Engineer: The target is the oxygen sensor histidine kinase NreB from Hyphomicrobiales, or possibly one domain of it: MTESVRALLVDDAEIEFLTLERMLRRLPGPKRVLDWSPNYADASAVIQRDAHDLYFVDIRLGPDSGLGLIRDARRRGVRKPMIVLTGYGSQEVDRAATEAGANDYLVKGEFDAVLLERTIRYAERNARDIVELDRRLAQSEAATRELKVQTVRRANAEAELSEVLRRTVNEQEAERQRIARELHDSLGQSLALLQLGLDSMARGVSGAADLRDEIASLKGLTVRISEEVNRLAWEIRPTALDDLGLQEAIRQLPAEWRSRCSLDFDLHLALDRRLPAGLDSALYRVLQEAITNIVRHAGATRAGIILECTGEEVRMIVEDDGRGFSAEETGPVGPSSRRLGLLGIRERLSLVGGSLEIESAPGRGTTLFARVPL

The starting design is a 64-residue minibinder: MSEEEEIKKKLEEILKKHGLDIENPTFRELYRAAKESGVSFEEYIKLYRILRKFRGKFGFFRFR

Here is the predicted structure of the unmutated complex.
């Protein structure tokens, strides 16, 4: 808290100093101590110290300009209130004082203590308002810079996360491909050898009806196990997808699903090329989830699939005539099981630059619209 | 005219031009008609949505 105000008068006349000092002593409010600088050079050095709270500067300082002194002080960062003293007032003097950075002016011989006090009070308020505005501007600029930094950091983190997710999905699909191939090739071969061995045993055993019946039962078991191995391999990743491509894998769906559901498939497949592995995997997972939803949840009798390459993109549309869904009609693992599956599809497509649109409502079936750029 | 009304008129024009039943085109028929009319995929989705709305509460695509 400042108990006194240190003021400086810049004026070459001592009588002006004594006059102003007397007037300041009689003012209400804080005690004001007036120092005196009689010329530009002295005042410039004193103002540079920035040790005063208030300045009165005569517009004329012999050969020098008081407005020039004020301009120089403002350039150096002095923000304290500065009041110009002039021999006469005009709009030109007012504008010149304002342009130099003065907070107000007074006309010598035309002011009393009342006007002096008011002029000081307004000048002090004006100076405080300018300082506060500058502080708020600096804070706003700093906040803007920090926001820009945080925006860049967030964008970089999102890109890194997307790349990690893409690699994880690709590694998972590659592992599924490996497992499905191993399951089909290794276990299938072992079961085929077992069937051949049982066939050989059956041919060598004549006249032993009970033993032939046991061999026939074991052969039936190997057939059932082989069918189960093929079913599991298909659920992991169909070999047709890897060997023949997405279009042929889709073409085999009616046969693959005939024993598990009474779904009538309507296929329109017009893909004129083999897709890159990342794209066919993404679209296959969309299809796999869509069919799972149709079979589990829809009560559908028909499923339509369109697959085609058009210009620079691949389009896949999957429609069913089932009951449809809303967020509140989810499966047995909780209210959100179907919604979680569809969100997973959307995420998988986005990793390859694709998009998914879904149209569904209770009683109106479900349609998935997938597209992936080539 | 609203965007929805414009899309509905375009849907009716496309179906009429291709000789299709406006209330019951098959899934494949609508897609083929839209494609032959030079419609973008985004516009096709909009046409599809209007068709479902136009069919009433329980309309379904028929296969064949």
């Amino acid at each position: 808290m400042t108990e006194s105000v240190r003021a400086l008068l810049v004026d070459d006349a001592e009588i002006e100093f004594l006059t102003l000092e007397r007037m300041l002593r009689r003012l209400p409010g804080p005690k004001r101590v007036l120092d005196w600088s009689p010329n530009y050079a002295d005042a410039s050095a004193v103002i540079q110290r920035d040790a005063h709270d208030l300045y009165f500067v005569d517009i004329r300082l012999g050969p020098d300009s008081g407005l020039g002194l004020i301009r120089d002080a403002r350039r150096r960062g002095v923000r304290k209130p500065m009041i110009v003293l002039t021999g006469y007032g005009s709009q030109e003097v007012d504008r010149a004082a304002t342009e130099a950075g003065a907070n107000d002016y007074l006309v010598k011989g035309e002011f009393d203590a009342v006007l002096l006090e008011r002029t000081i009070r307004y000048a002090e308020r004006n100076a405080r308002d300018i300082v506060e505005l500058d502080r708020r501007l600096a804070q706003s600029e700093a906040a803007t810079r920090e926001l820009k930094v945080q925006t860049v950091r967030r964008a970089n983190a999102e890109a890194e996360l997307s790349e990690v997710l893409r690699r994880t999905v690709n590694e998972q699909e590659a592992e599924r491909q490996r497992i499905a191939r191993e399951l089909h090739d290794s276990l299938g071969q072992s079961l085929a050898l077992l069937q051949l061995g049982l066939d050989s045993m059956a041919r060598g055993v004549s006249g032993a009806a009970d033993l032939r019946d046991e061999i026939a039962s074991l052969k039936g078991l190997t057939v059932r196990i082989s069918e189960e191995v093929n079913r599991l391999a298909w659920e992991i990743r169909p070999t047709a997808l890897d060997d023949l491509g997405l279009q042929e894998a889709i073409r085999q769906l009616p046969a693959e699903w005939r024993s598990r559901c009474s779904l009538d498939f309507d296929l329109h497949l017009a893909l004129d090329r083999r897709l890159p592995a990342g794209l066919d995997s993404a679209l296959y997972r969309v299809l796999q989830e869509a069919i799972t939803n149709i079979v589990r949840h829809a009560g559908a009798t028909r499923a339509g699939i369109i697959l085609e390459c058009t210009g620079e993109e691949v389009r896949m549309i999957v429609e069913d005539d089932g009951r449809g869904f809303s967020a509140e009609e989810t499966g047995p693992v909780g209210p959100s099981s179907r919604r979680l599956g569809l969100l997973g599809i959307r995420e998988r497509l986005s990793l390859v630059g694709g998009s998914l649109e879904i149209e569904s409502a209770p009683g109106r079936g479900t349609t998935l619209f997938a597209r992936v750029p080539l | 005219m609203s965007e929805e009304e414009e899309i509905k008129k375009k849907l009716e024009e496309i179906l009429k031009k291709h000789g299709l039943d406006i209330e019951n085109p098959t899934f494949r028929e609508l897609y083929r008609a839209a494609k032959e009319s030079g419609v973008s995929f985004e516009e096709y989705i909009k046409l599809y949505r209007i068709l479902r709305k136009f069919r009433g509460k329980f309309g379904f695509f028929r296969f064949r």

Where does it sit?

Analyst: On a sheet of target strands, where hydrophobic I306, I317 and F369 lie among charged residues such as D266, E308, E319, E359 and R371. The binder covers them with helices 2 and 3, followed by a loop at its tail. Residues with three-digit numbers are the target's, and the rest are the binder's. All structures and binding effects here are predicted, not measured.

Engineer: Each variant builds on the best design so far, the template. Is F27L likely to harm binding?

Analyst: No, it is predicted to help, and it becomes the template. In helix 2, leucine keeps the phenylalanine's contacts with I306, I317 and E319 while giving up G304 and I305. A smaller, flexible hydrophobic side chain may settle more easily against the sheet.

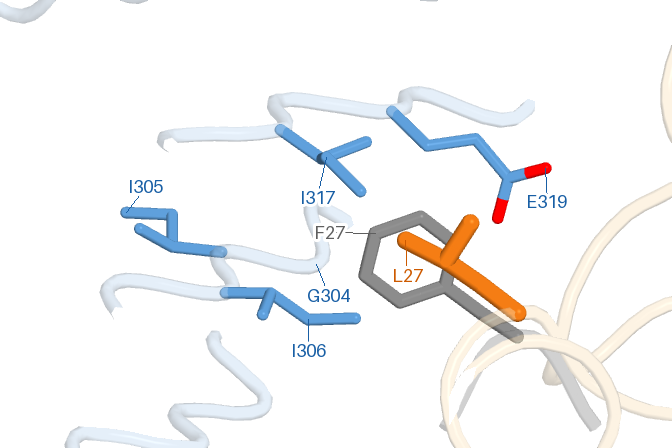
F27L, with the old side chain gray, the new one orange, and target residues G304, I305, I306, I317 and E319 blue. Dashes in these pictures mark polar contacts in a single prediction; a bond that most other predictions lack is treated as absent in the text.

Engineer: Does E42K with I45V improve binding?

Analyst: No, it is a predicted regression, so the template stays. In helix 3, E42 forms a salt bridge with R371, and I45 rests against E357 and F369. The variant cannot be placed reliably, so charge repulsion from lysine and poorer reach from valine are only possible explanations.

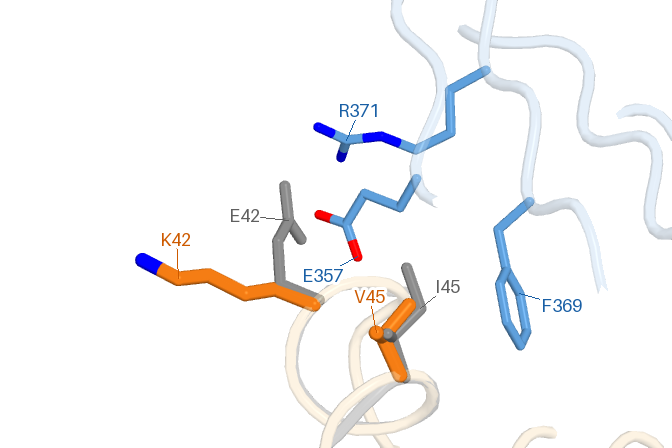
E42K and I45V, with target E357, F369 and R371.

Engineer: Would G59N be worth keeping?

Analyst: Not especially; predicted binding barely changes, and glycine stays. Neither residue at this loop position holds a lasting contact with the target. R52 gains a hydrogen bond to the E359 backbone, without evident benefit.

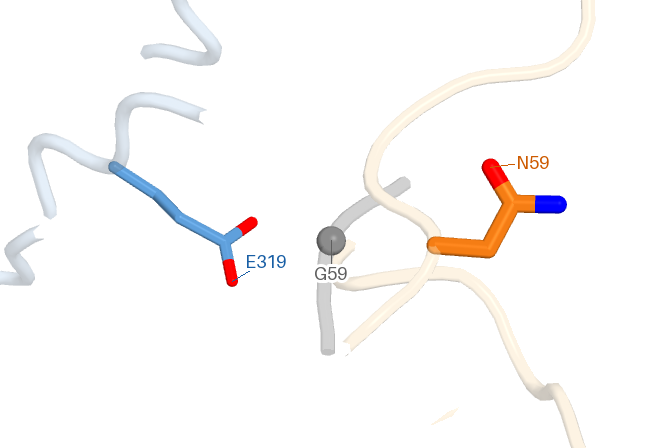
G59N, with target E319.

Engineer: Are Y44F and Y48H together likely to be harmful?

Analyst: No, they are expected to help, and both join the template. In helix 3, F44 covers I317 and F369 as tyrosine does, so those contacts need no hydroxyl. H48 stays against T367 and F369, but hydrogen-bonds to E319 and E359 instead of E319 and T367. A compact polar ring may suit that acidic patch, though either swap could supply the gain.

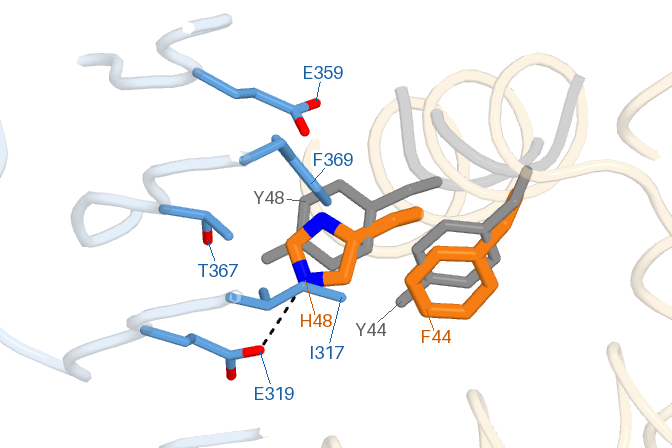
Y44F and Y48H, with target I317, E319, E359, T367 and F369.

Engineer: Is I45F with R52Q an improvement?

Analyst: No, it is a large predicted regression, and neither is kept. F45 meets E357 and F369, just as isoleucine does. Further along helix 3, R52 forms a salt bridge with E319 and hydrogen-bonds to the backbones of D320 and R364, whereas the shorter, neutral glutamine only grazes the area. That loss is a plausible cause, although bulk at 45 may also matter.

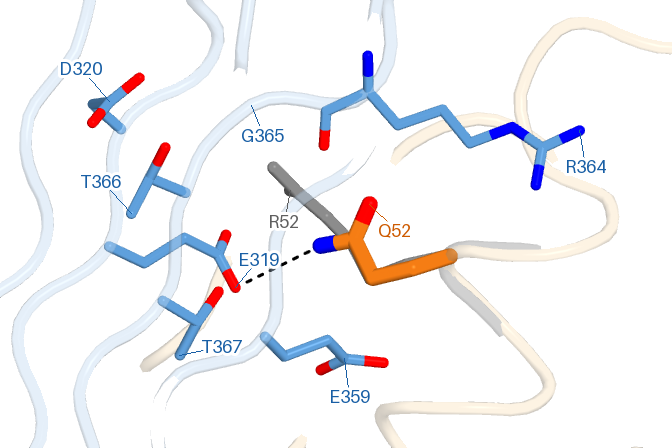
R52Q, with target residues including E319, D320, E359 and R364.

Engineer: If Y31V and F44L were adopted, would they be worth keeping?

Analyst: No, computed binding declines sharply. Y31 in helix 2 lies across I306, E308 and I317 and hydrogen-bonds to E308 and R315; valine retains only the isoleucine contacts. L44 loses F369 and hardly reaches I317, and the salt bridge from K35 to E308 also goes. The smaller side chains probably leave the hydrophobic center poorly covered.

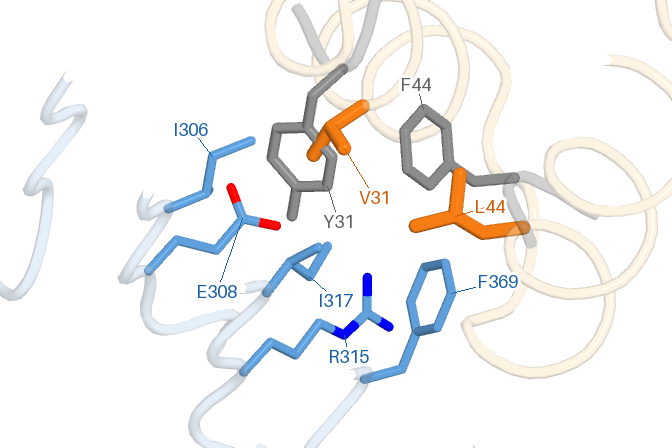
Y31V and F44L, with target I306, E308, R315, I317 and F369.

Engineer: Is R28E with K35I likely to hurt?

Analyst: No, it is predicted to be neutral, and the template is unchanged. These helix 2 positions lose their salt bridges, 28 with D266 and 35 with E308, although E28 still touches H268. R32 picks up a salt bridge to E308, which may compensate.

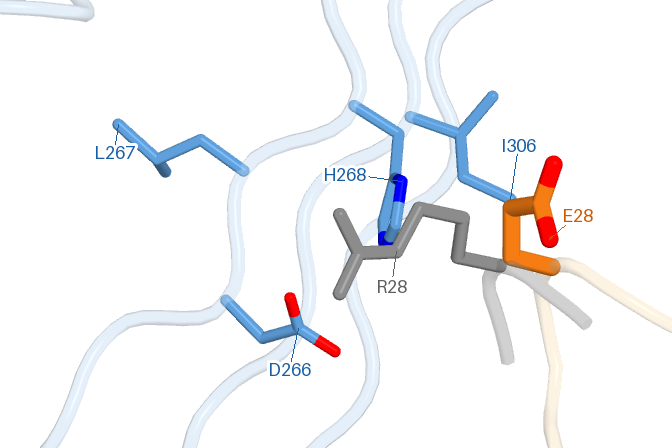
R28E, with target D266, L267, H268 and I306.

Engineer: Does combining R32I, E42D, R49K and R55Q improve binding?

Analyst: Yes, it is a predicted improvement and the new template. Position 32 goes from no stable contact to leaning on H268, which Y31 now also reaches. D42 preserves the salt bridge to R371. K49 stays against E359 but loses arginine's salt bridge and backbone hydrogen bond, and Q55 gives up a faint contact with E319. Better packing around H268 may outweigh those losses, but no swap is isolated.

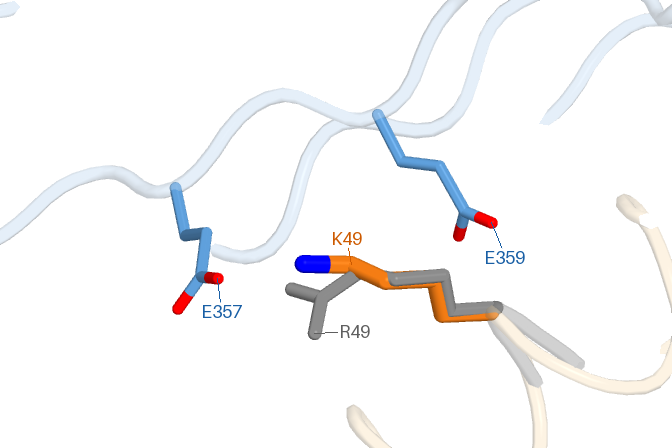
R49K, with target E357 and E359.

Engineer: Would L27W, F41L and F54Y be worth adopting?

Analyst: No, modelled binding falls steeply. W27 loses I317 despite its size. In helix 3, L41 keeps R315 and R371 but lacks the phenylalanine's reach to I317 and F369, and F44 also comes away from I317. Position 54 makes no lasting contact either way. Poorer coverage of I317 seems the likeliest explanation.

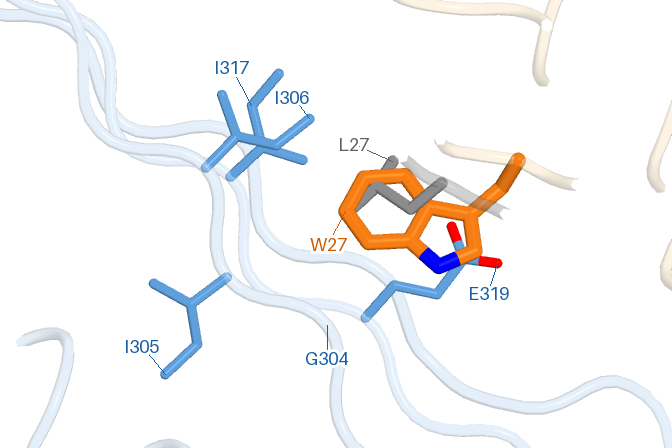
L27W, with target G304, I305, I306, I317 and E319.

Engineer: Are P25V, G56A and F61P likely to damage binding?

Analyst: No, the prediction is favorable, and all are carried forward. None of the old residues has a steady contact in this template. V25, in a loop, still has none, while A56 just brushes R364 and P61 brushes R302. The clearer change is that F60 settles against E319, D320 and D321. Alanine may steady helix 3, and proline may restrain the tail so that F60 sits well.

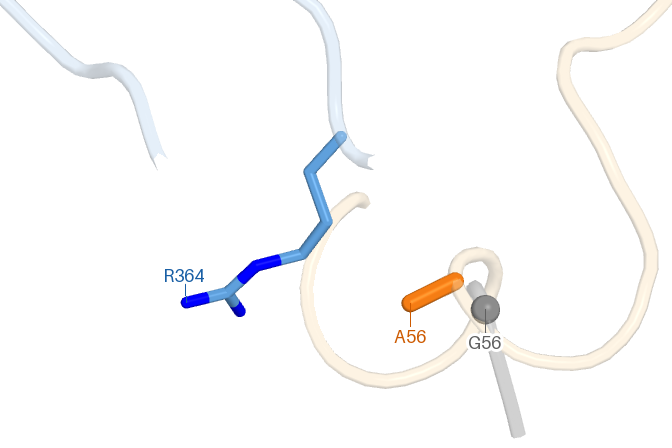
G56A, with target R364.

Engineer: Does the variant with Y31D, F60K and R62E bind better?

Analyst: No, it is predicted to be far worse and is set aside. D31 retains only I306 from the tyrosine's contacts and puts negative charge near E308. K60 leaves the patch from E319 to D321, though F63 moves in. E62 removes a positive charge near R302 but finds no steady partner. Replacing the ring at 31 with a repelling charge plausibly explains much of the drop.

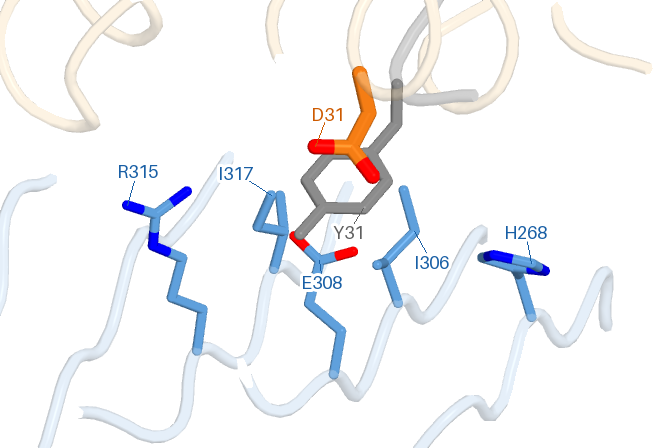
Y31D, with target H268, I306, E308, R315 and I317.

Engineer: Would F44Y with R52H be worth keeping?

Analyst: No, predicted binding declines. Y44 still covers I317 and F369, but H52 trades the salt bridge with E319 for contact with E359, and F60 slips off E319 and D320. A new salt bridge from K49 to E357 apparently does not make up for this. Histidine probably lacks the reach and charge that suit position 52, though the restored hydroxyl at 44 could contribute.

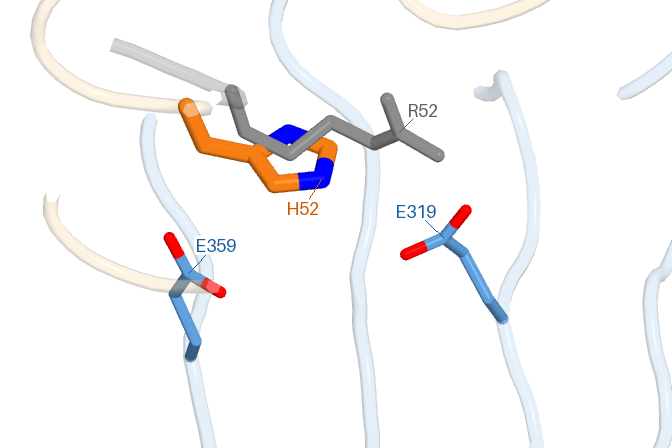
R52H, with target E319 and E359.

Engineer: Is the set R28S, D42A, F44L and R62I likely to be harmful?

Analyst: Yes, very harmful by prediction, so the template stands. S28 holds D266 by a hydrogen bond instead of a salt bridge, A42 loses R371, and L44 again leaves F369 and only skims I317. I62 reaches E319, D320 and D321, but F60 loses most of that patch. Thinner central packing and lost charge pairs may add up.

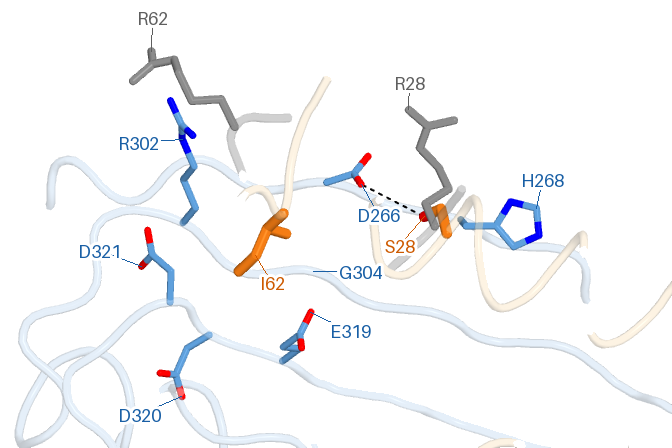
R28S and R62I, with target residues including D266, R302, E319, D320 and D321.

Engineer: Does F41Y with I45V represent an improvement?

Analyst: No, it is a computed regression, and both are dropped. Y41 keeps the same partners as phenylalanine, so the contacts reveal no cost for its hydroxyl. V45 keeps F369 but loses E357. Both variants containing I45V fare worse, which suggests valine is too short, but neither tests it alone.

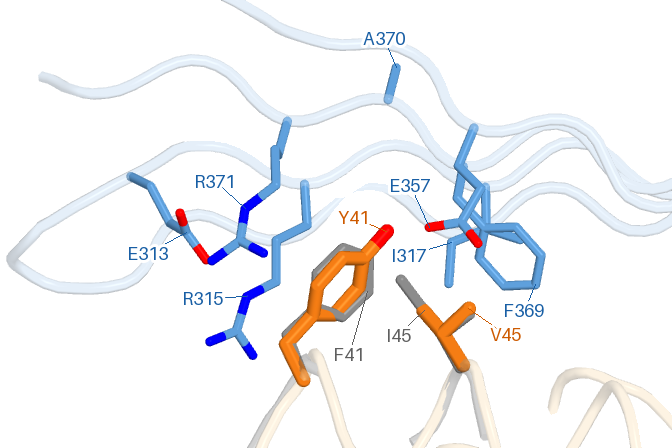
F41Y and I45V, with target residues including R315, I317, E357, F369 and R371.

Engineer: If Y31M, F41E, K49N and F60R were adopted, would they be worth keeping?

Analyst: No, expected binding drops greatly. No dependable placement emerges, so the new contacts are unknown. The swaps remove aromatic rings from both helices and the tail and shorten the side chain against E359. Glutamate at 41 would also presumably sit badly against hydrophobic I317 and F369.

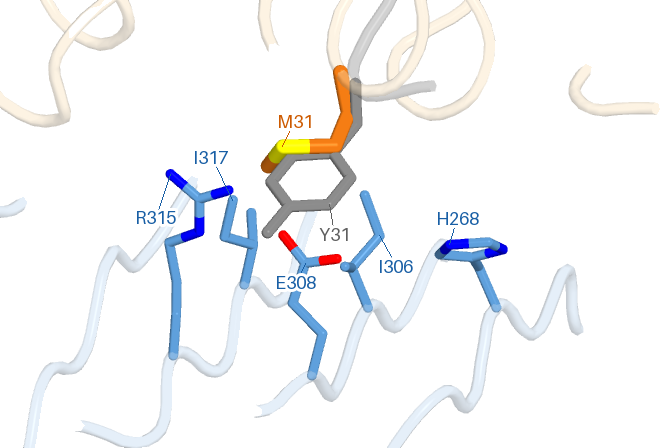
Y31M, with target H268, I306, E308, R315 and I317.

Engineer: Which design is best overall?

Analyst: The template carrying P25V, F27L, R32I, E42D, Y44F, Y48H, R49K, R55Q, G56A and F61P. It is predicted to bind far better than the start, with a confidently modelled interface. Its sequence is: MSEEEEIKKKLEEILKKHGLDIENVTLRELYIAAKESGVSFDEFIKLHKILRKFQAKFGFPRFR

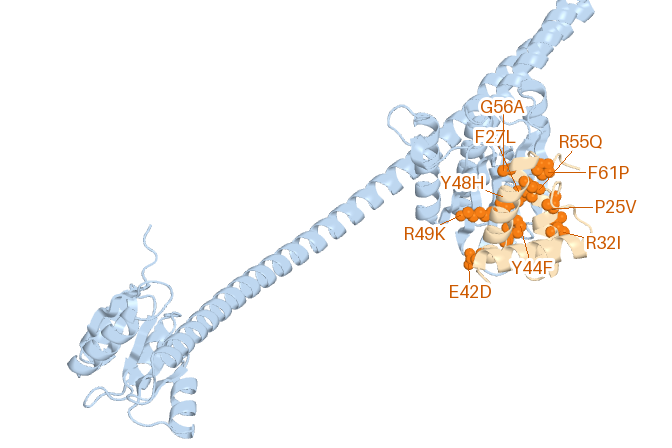
The final complex, with the target pale blue, the binder pale orange, and side chains that differ from the start as orange spheres.

Engineer: What does this target want from a binder?

Analyst: The predictions favor close hydrophobic cover over I306, I317 and F369: leucine at 27, phenylalanine at 41 and 44, isoleucine at 45, and tyrosine at 31, which also hydrogen-bonds to E308. Around that center they favor histidine at 48 for E319 and E359, arginine at 52 for E319, an acid at 42 for R371, isoleucine at 32 beside H268, and F60 lying along E319 to D321. The salt bridges from 28 and 35 look dispensable, at least when R32 can step in.

They disfavor variants that remove the rings at 31, 41 or 44, put a large ring at 27, shorten 45 or 52, or set like charges against E308 or R371. Apart from leucine over phenylalanine at 27, these preferences are inferred from swaps made together.